# Side-chain changes in a minibinder against a Pseudomonas DUF1090 protein

Target, a DUF1090 domain-containing protein from Pseudomonas: MRKKVVSQWTLGVGLGCLLMSGYSAGHNDSTCAERRDEILYQLEQAKLSGNRYKQSGLETALRNVKRYCQDDPIERRQNKIASAAAEVIYRSEQLEKALEEDAPSKVKVCREQLHHARRQLARATED

Starting binder, 65 residues: SLVDEILRLFRRLDRAPPSEARRILRPIVRTLRKLLIAIASGAWGSGGEEELLAAAEAEDAEDDA

The predicted pose of the binder on its target:
Amino acid sequence: MRKKVVSQWTLGVGLGCLLMSGYSAGHNDSTCAERRDEILYQLEQAKLSGNRYKQSGLETALRNVKRYCQDDPIERRQNKIASAAAEVIYRSEQLEKALEEDAPSKVKVCREQLHHARRQLARATED
Amino acid sequence: SLVDEILRLFRRLDRAPPSEARRILRPIVRTLRKLLIAIASGAWGSGGEEELLAAAEAEDAEDDA
Repeated sequence: MRKKVVSQWTLGVGLGCLLMSGYSAGHNDSTCAERRDEILYQLEQAKLSGNRYKQSGLETALRNVKRYCQDDPIERRQNKIASAAAEVIYRSEQLEKALEEDAPSKVKVCREQLHHARRQLARATED
Repeated sequence: SLVDEILRLFRRLDRAPPSEARRILRPIVRTLRKLLIAIASGAWGSGGEEELLAAAEAEDAEDDA
């Protein structure tokens, strides 16, 4: 009885100390969001301590993570949503201006453009 | 969620006459800007979306006044 669980228990505790954070890969366990959160945490600590040169280094690290993570499916989806949302904003503002000008032909064009942008946003959020 | 709110606002926009459409477009733009901020700040899907949704709802109430 006393040794059936001990070996697995000891193994788990020992590994917990190392965290496997040093394990490279950086795939699903070390996702782009997790790396970004770590850098943001360190950046906050640097700001609280007033360490400007550490802040600059961490901002560079954040830029590198963004570049590294462009193939991340979650990051790709978020970028698609952001791009589509910006287009919807632009078309919504154009429609608002056309309505304020009371220009019916302009309103019709703006509505069609907004409908197209709305469909692209819906497609981006469904993925 | 922000996406659900935006879709609801679009359905209202589709049914609205031109005189009301301008009022509906304002919260659509505000909600989408909150979404962009959440994505850029890394808060998307971590709880910041909920806070941005509450802020957009408060702005809608202010506009209705």

The site lay on two helical stretches of the target, Arg77 to Glu100 and Arg111 to Thr125. It combined a nonpolar surface, including Ile81, Val88, Ile89 and Leu121, with an acidic run of Glu93, Glu96 and Glu100. Throughout, residues numbered 77 or higher belong to the target, and the rest to the binder.

All structures and outcomes here were predicted computationally, without experimental checks. Each round altered the parent sequence, meaning the best design up to that point.

## Round 1: L25V and V29H

In the binder's second helix, Leu25 rested against the target's Ser92, Leu95 and Glu96, while Val29 grazed Ile89, Ser92 and Glu93. The predicted interaction suffered greatly with L25V and V29H, and the pair was dropped. No reliable pose emerged. Lost packing at position 25 or crowding at 29 could have been responsible.

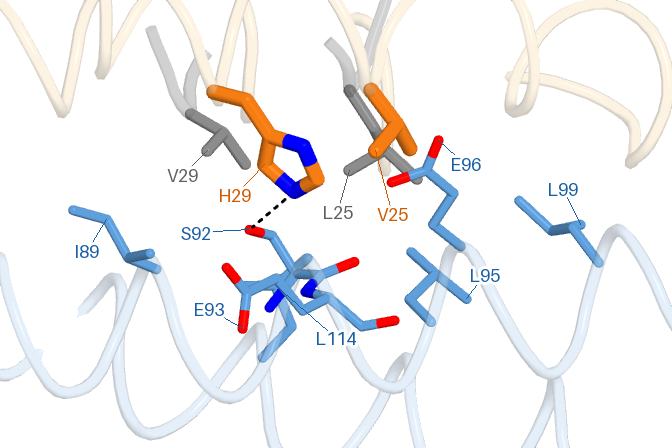
L25V and V29H near Ser92, Leu95 and Glu96, with old side chains gray, new ones orange and target residues blue. The close-ups each come from a single predicted structure, whose polar contacts are dashed; only those that persist from model to model count as bonds in the text.

## Round 2: R22Y and R33E

On the same helix, Arg22 lay against Leu99 and Glu100, and Arg33 formed a salt bridge with Glu93. With R22Y and R33E, the binder was predicted to grip the target worse, so neither was kept. In a shifted pose, Tyr22 met Glu96, Leu99 and Glu100, hydrogen bonding to the last, and binder Leu36 left Ala86. Glu33 sat near Glu93, suggesting repulsion, although its effect was not isolated.

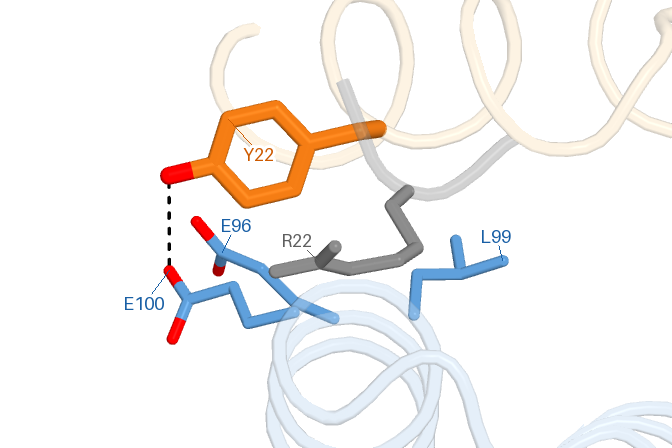
R22Y beside the target's Glu96, Leu99 and Glu100.

## Round 3: P18Y

Pro18, early in the second helix, only brushed Leu99. In the predictions, the P18Y variant performed on par with the parent sequence, which was retained. The pose moved and Tyr18 settled against Leu99 and Val107, but the added contact brought no evident advantage.

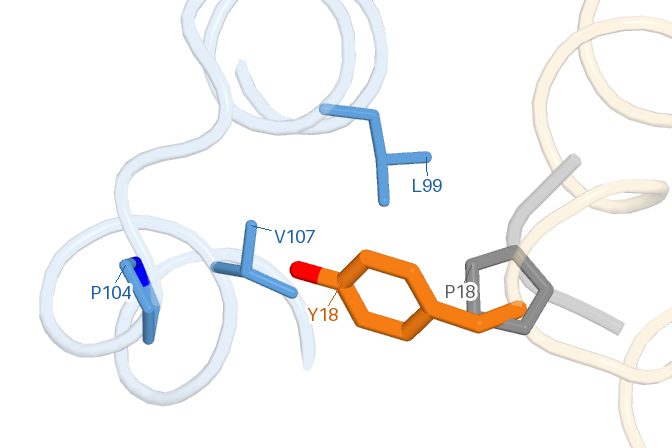
P18Y with the target's Leu99, Pro104 and Val107.

## Round 4: F10E

Phe10, in the first helix, pressed against Val88 and Arg118. F10E was a heavy loser for predicted binding and was discarded. The variant could not be placed with confidence. Glutamate can pair with arginine, but it probably could not replace the ring's nonpolar packing.

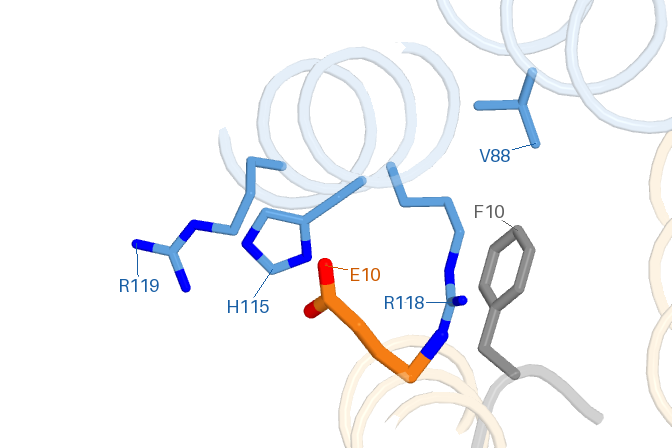
F10E near the target's Val88 and Arg118.

## Round 5: W44F and A56V

Trp44, in a loop, leaned on Gln78, while Ala56 in the third helix had no lasting target contact. Carrying W44F and A56V, the binder was essentially unchanged in predicted binding, and the parent sequence stayed. The pose shifted and Phe44 only skimmed Gln78, suggesting that the larger ring was dispensable.

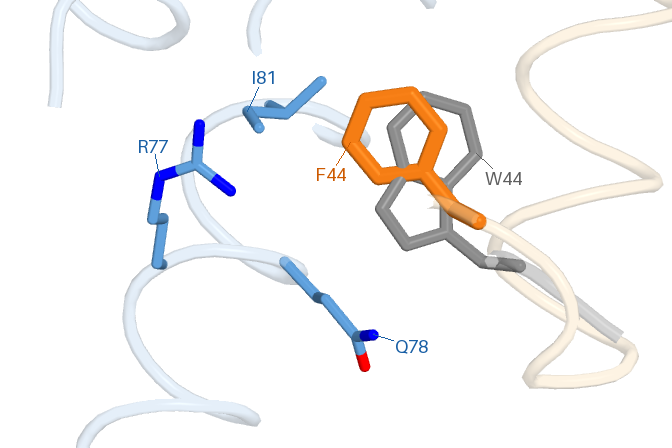
W44F beside the target's Arg77, Gln78 and Ile81.

## Round 6: L32A and W44F

Leu32, in the second helix, contacted Ala85, Val88 and Ile89, and Trp44 lay on Gln78. The modelled interaction benefited from L32A and W44F, and this variant became the parent sequence.

Ala32 touched only Ile89, and Phe44 had no steady partner. The first helix, however, gained contacts: Ile6 with Leu121, Leu7 with Arg118, and Phe10 with Leu114. A smaller residue at 32 may have let that helix settle closer. Round 5 pointed away from W44F as the cause, although L32A was never tested alone.

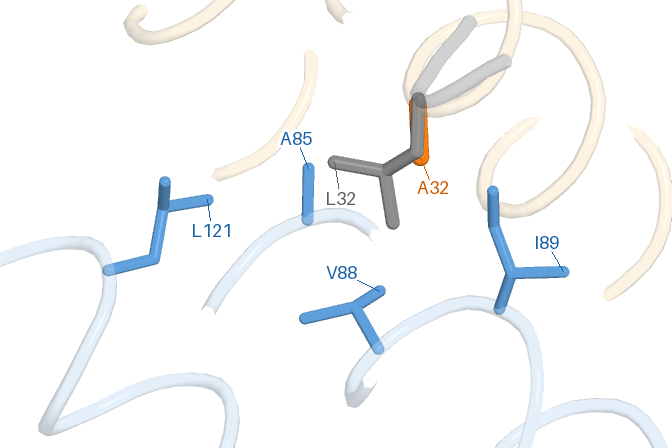
L32A among the target's Ala85, Val88, Ile89 and Leu121.

## Round 7: R33E and A55E

Arg33 now rested on Ile89, while Ala55 in the third helix had no regular target partner. With R33E and A55E, the computed grip was about the same, and neither was adopted. Glu33 still met Ile89, despite the like charge of nearby Glu93, and binder Leu35 gained contact with Ala85. This parent sequence had no salt bridge at 33 to lose, which may explain the tolerance.

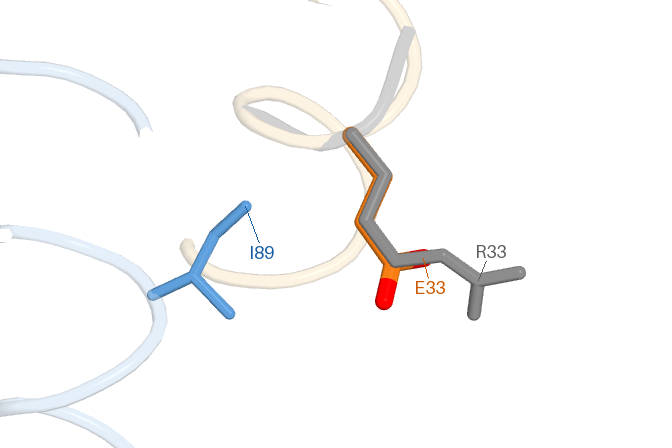
R33E next to the target's Ile89.

## Round 8: R15E

Arg15, in the first helix, made no persistent contact with the target. The R15E variant was predicted to perform on par with the parent sequence and was set aside. The pose shifted and binder Arg22 reached Glu96, but Glu15 remained unengaged, probably leaving its charge of little consequence.

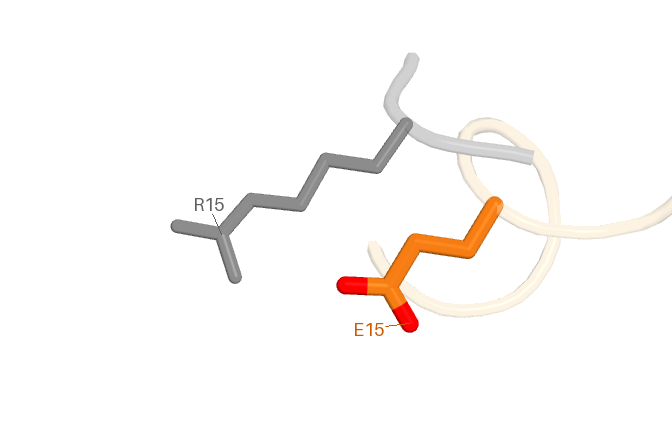
R15E, with no target residue close enough to be drawn.

## Round 9: E5R and L7F

In the first helix, Glu5 had no steady target partner, whereas Leu7 touched Arg118 and Ala122. Together, E5R and L7F were a winner for predicted binding, and both entered the parent sequence. In an adjusted pose, Phe7 lay against Leu121 and Ala122, while Arg5 stayed unengaged. The ring may have covered this nonpolar patch better, but the charge reversal could also have contributed.

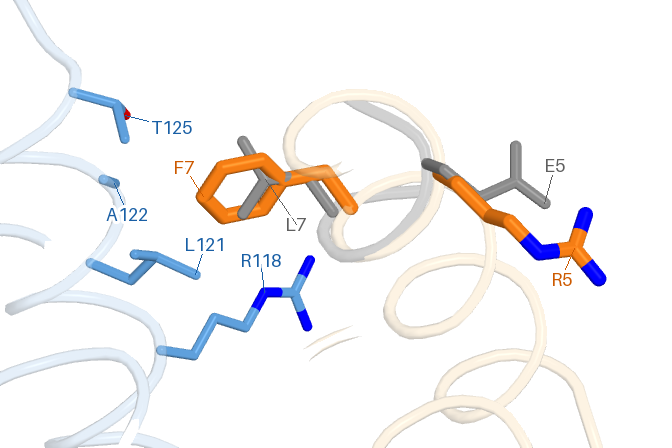
L7F and E5R with the target's Arg118, Leu121, Ala122 and Thr125.

## Round 10: L36I and E59A

Leu36, in the second helix, covered Ala82, Ala85 and Ile89, and Glu59 in the third lacked stable target contact. Carrying L36I and E59A, the binder was about unchanged in modelled binding, so the parent sequence stood. Ile36 met Ala85 and Ala86, apparently trading one nonpolar fit for another, and Ala59 found no partner.

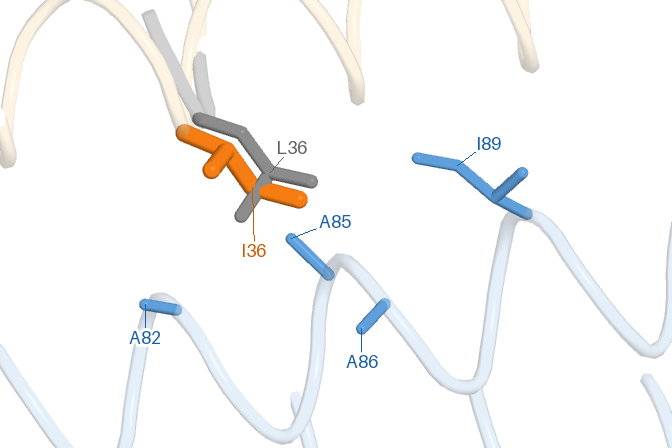
L36I among the target's Ala82, Ala85, Ala86 and Ile89.

## Round 11: F10Y and R22P

Phe10 contacted Val88, Leu114 and Arg118, while Arg22 touched Leu99 and formed a salt bridge with Glu100. The predicted interaction suffered with F10Y and R22P, and both were dropped. Tyr10 kept the same partners, but Pro22 retained only Leu99. Proline may have disturbed the helix while giving up Glu100, or the tyrosine hydroxyl may have suited its surroundings poorly.

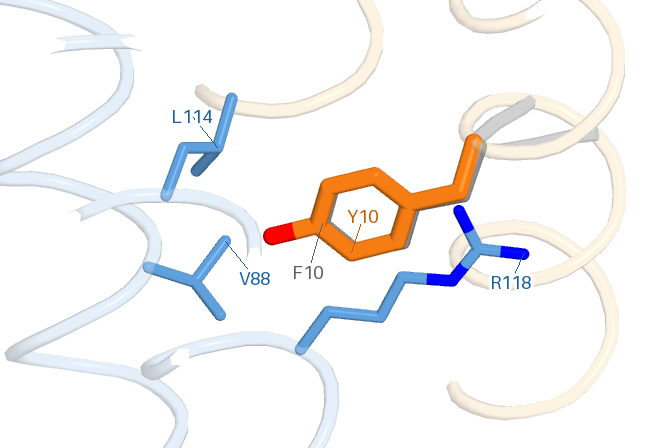
F10Y against the target's Val88, Leu114 and Arg118.

## Round 12: V29A

Val29 made only glancing contact with Ile89, Ser92 and Glu93. With V29A, the binder was expected to grip about as well as before, and the change was not kept. Ala29 grazed Ile89 and Ser92, and binder Leu36 picked up Ala86. The valine's extra bulk apparently contributed little here.

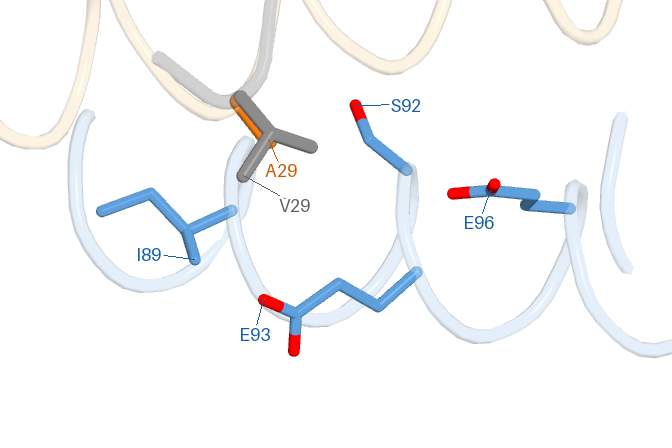
V29A near the target's Ile89, Ser92 and Glu93.

## Round 13: I28Q and L35P

Within the second helix, Ile28 lightly touched Val88 and Ser92, and Leu35 sat against Ile81. The variant with I28Q and L35P performed far worse than the parent sequence in the predictions and was rejected. It had no dependable pose. Proline removes a backbone hydrogen bond and may have disrupted the helix, though the polar Gln28 could also have hurt.

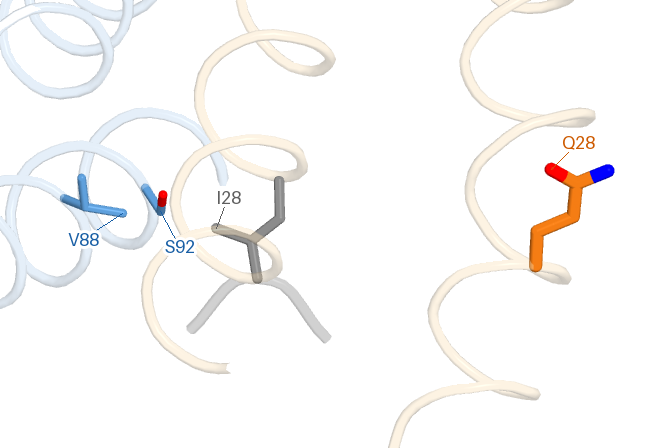
I28Q near the target's Val88 and Ser92, with the variant overlaid on the earlier pose.

## Round 14: V29T and L35K

Val29 skimmed Ile89, Ser92 and Glu93, and Leu35 contacted Ile81. The pairing of V29T and L35K lost by a wide margin in predicted binding and was discarded. No trustworthy pose was obtained. A charge beside nonpolar Ile81 was a plausible cause, but a cost from threonine could not be excluded.

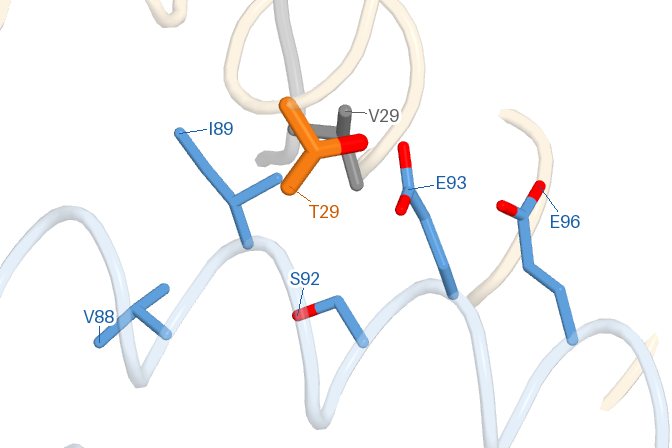
V29T near the target's Ile89, Ser92 and Glu93, with the variant superimposed on the earlier pose.

## Round 15: D14S and V29L

Asp14, in the first helix, formed a salt bridge with Arg118, while Val29 just reached Ile89, Ser92 and Glu93. Carrying D14S and V29L, the binder was roughly unchanged in computed binding, and neither was retained. Ser14 lost the bridge, but Leu29 engaged those neighbors more fully and binder Phe7 gained Arg118. The effects may have cancelled, or each may have been small.

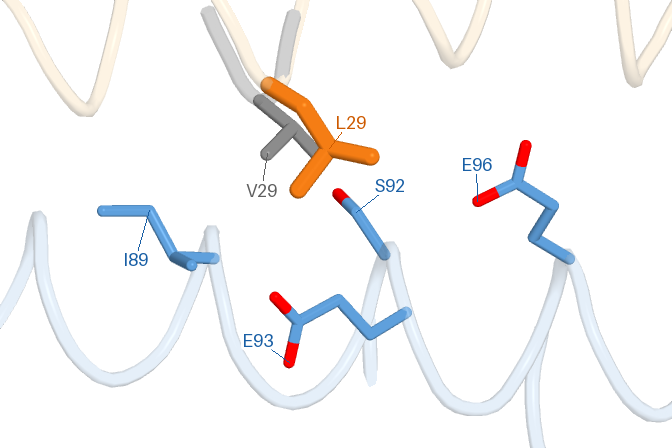
V29L beside the target's Ile89, Ser92, Glu93 and Glu96.

## Round 16: P27K

Pro27 lay within the second helix, without steady target contact. The predicted interaction benefited from P27K, which joined the parent sequence. Lys27 did not engage the target either, but binder Arg22 and Arg26 gained contact with Glu96, and Val29 settled onto Ile89. Removing proline probably made the helix more regular, and the added positive charge may have suited the acidic patch.

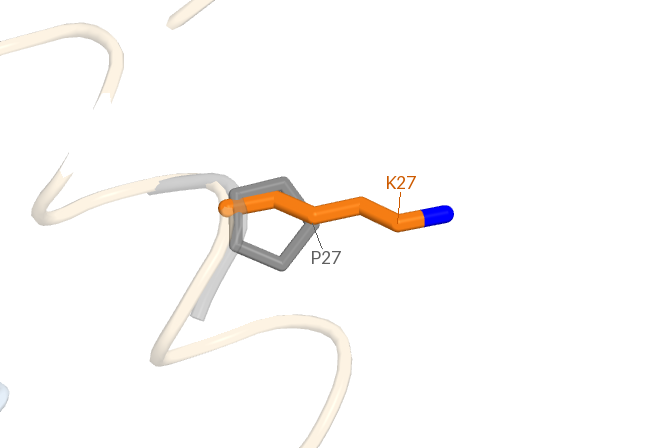
P27K, with no target residue near enough to show.

## Round 17: R22M

Arg22 contacted Glu96, Leu99 and Glu100, forming a salt bridge with the last. With R22M, the modelled grip was about the same, and the parent sequence remained. Met22 still lay along Leu99 and Glu100, suggesting that a long side chain could serve here without a charge.

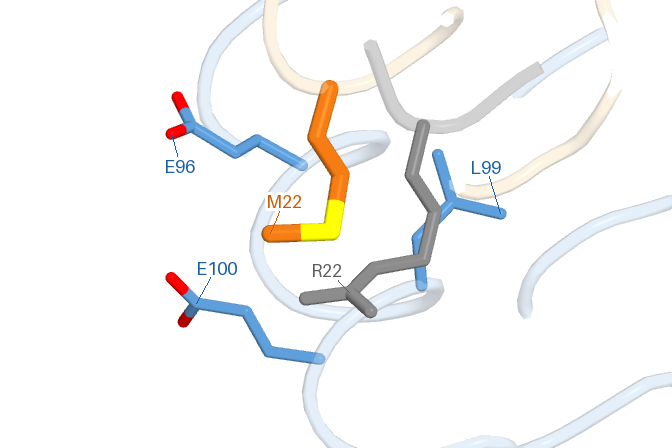
R22M beside the target's Glu96, Leu99 and Glu100.

## The resulting design

The best design carried E5R, L7F, P27K, L32A and W44F. Its predicted binding ranked far above that of the start, and its interface was modelled with confidence.

Final sequence: SLVDRIFRLFRRLDRAPPSEARRILRKIVRTARKLLIAIASGAFGSGGEEELLAAAEAEDAEDDA

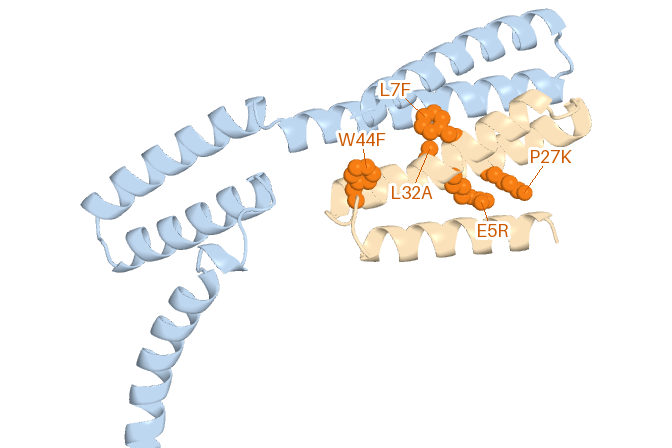
The final complex, with the target pale blue, the binder pale orange and side chains that differ from the start as orange spheres.

## What this target wants from a binder

The predictions favored a nonpolar face spread over two binder helices. On the first, Phe10 covered the target's Val88, Leu114 and Arg118, while Val3, Ile6 and Phe7 occupied the patch formed by Leu121, Ala122 and Thr125. On the second, Leu25 met Leu95, and Leu35, Leu36 and Ile39 lined the surface from Ile81 to Ile89. Bigger was not always better: the preferred designs had alanine at 32, and lysine outperformed proline at 27 without steadily touching the target.

Charges complemented this face, with binder Arg22, Arg26 and Arg33 opposite Glu100, Glu96 and Glu93, and Asp14 opposite Arg118. Individual salt bridges appeared negotiable, since some variants without those charges at 14, 22 or 33 held level.

The clearest thing to avoid was glutamate in place of Phe10. The predictions also disfavored variants with proline at 22 or 35, lysine at 35, or valine at 25 alongside histidine at 29, although each of those warnings came from paired changes.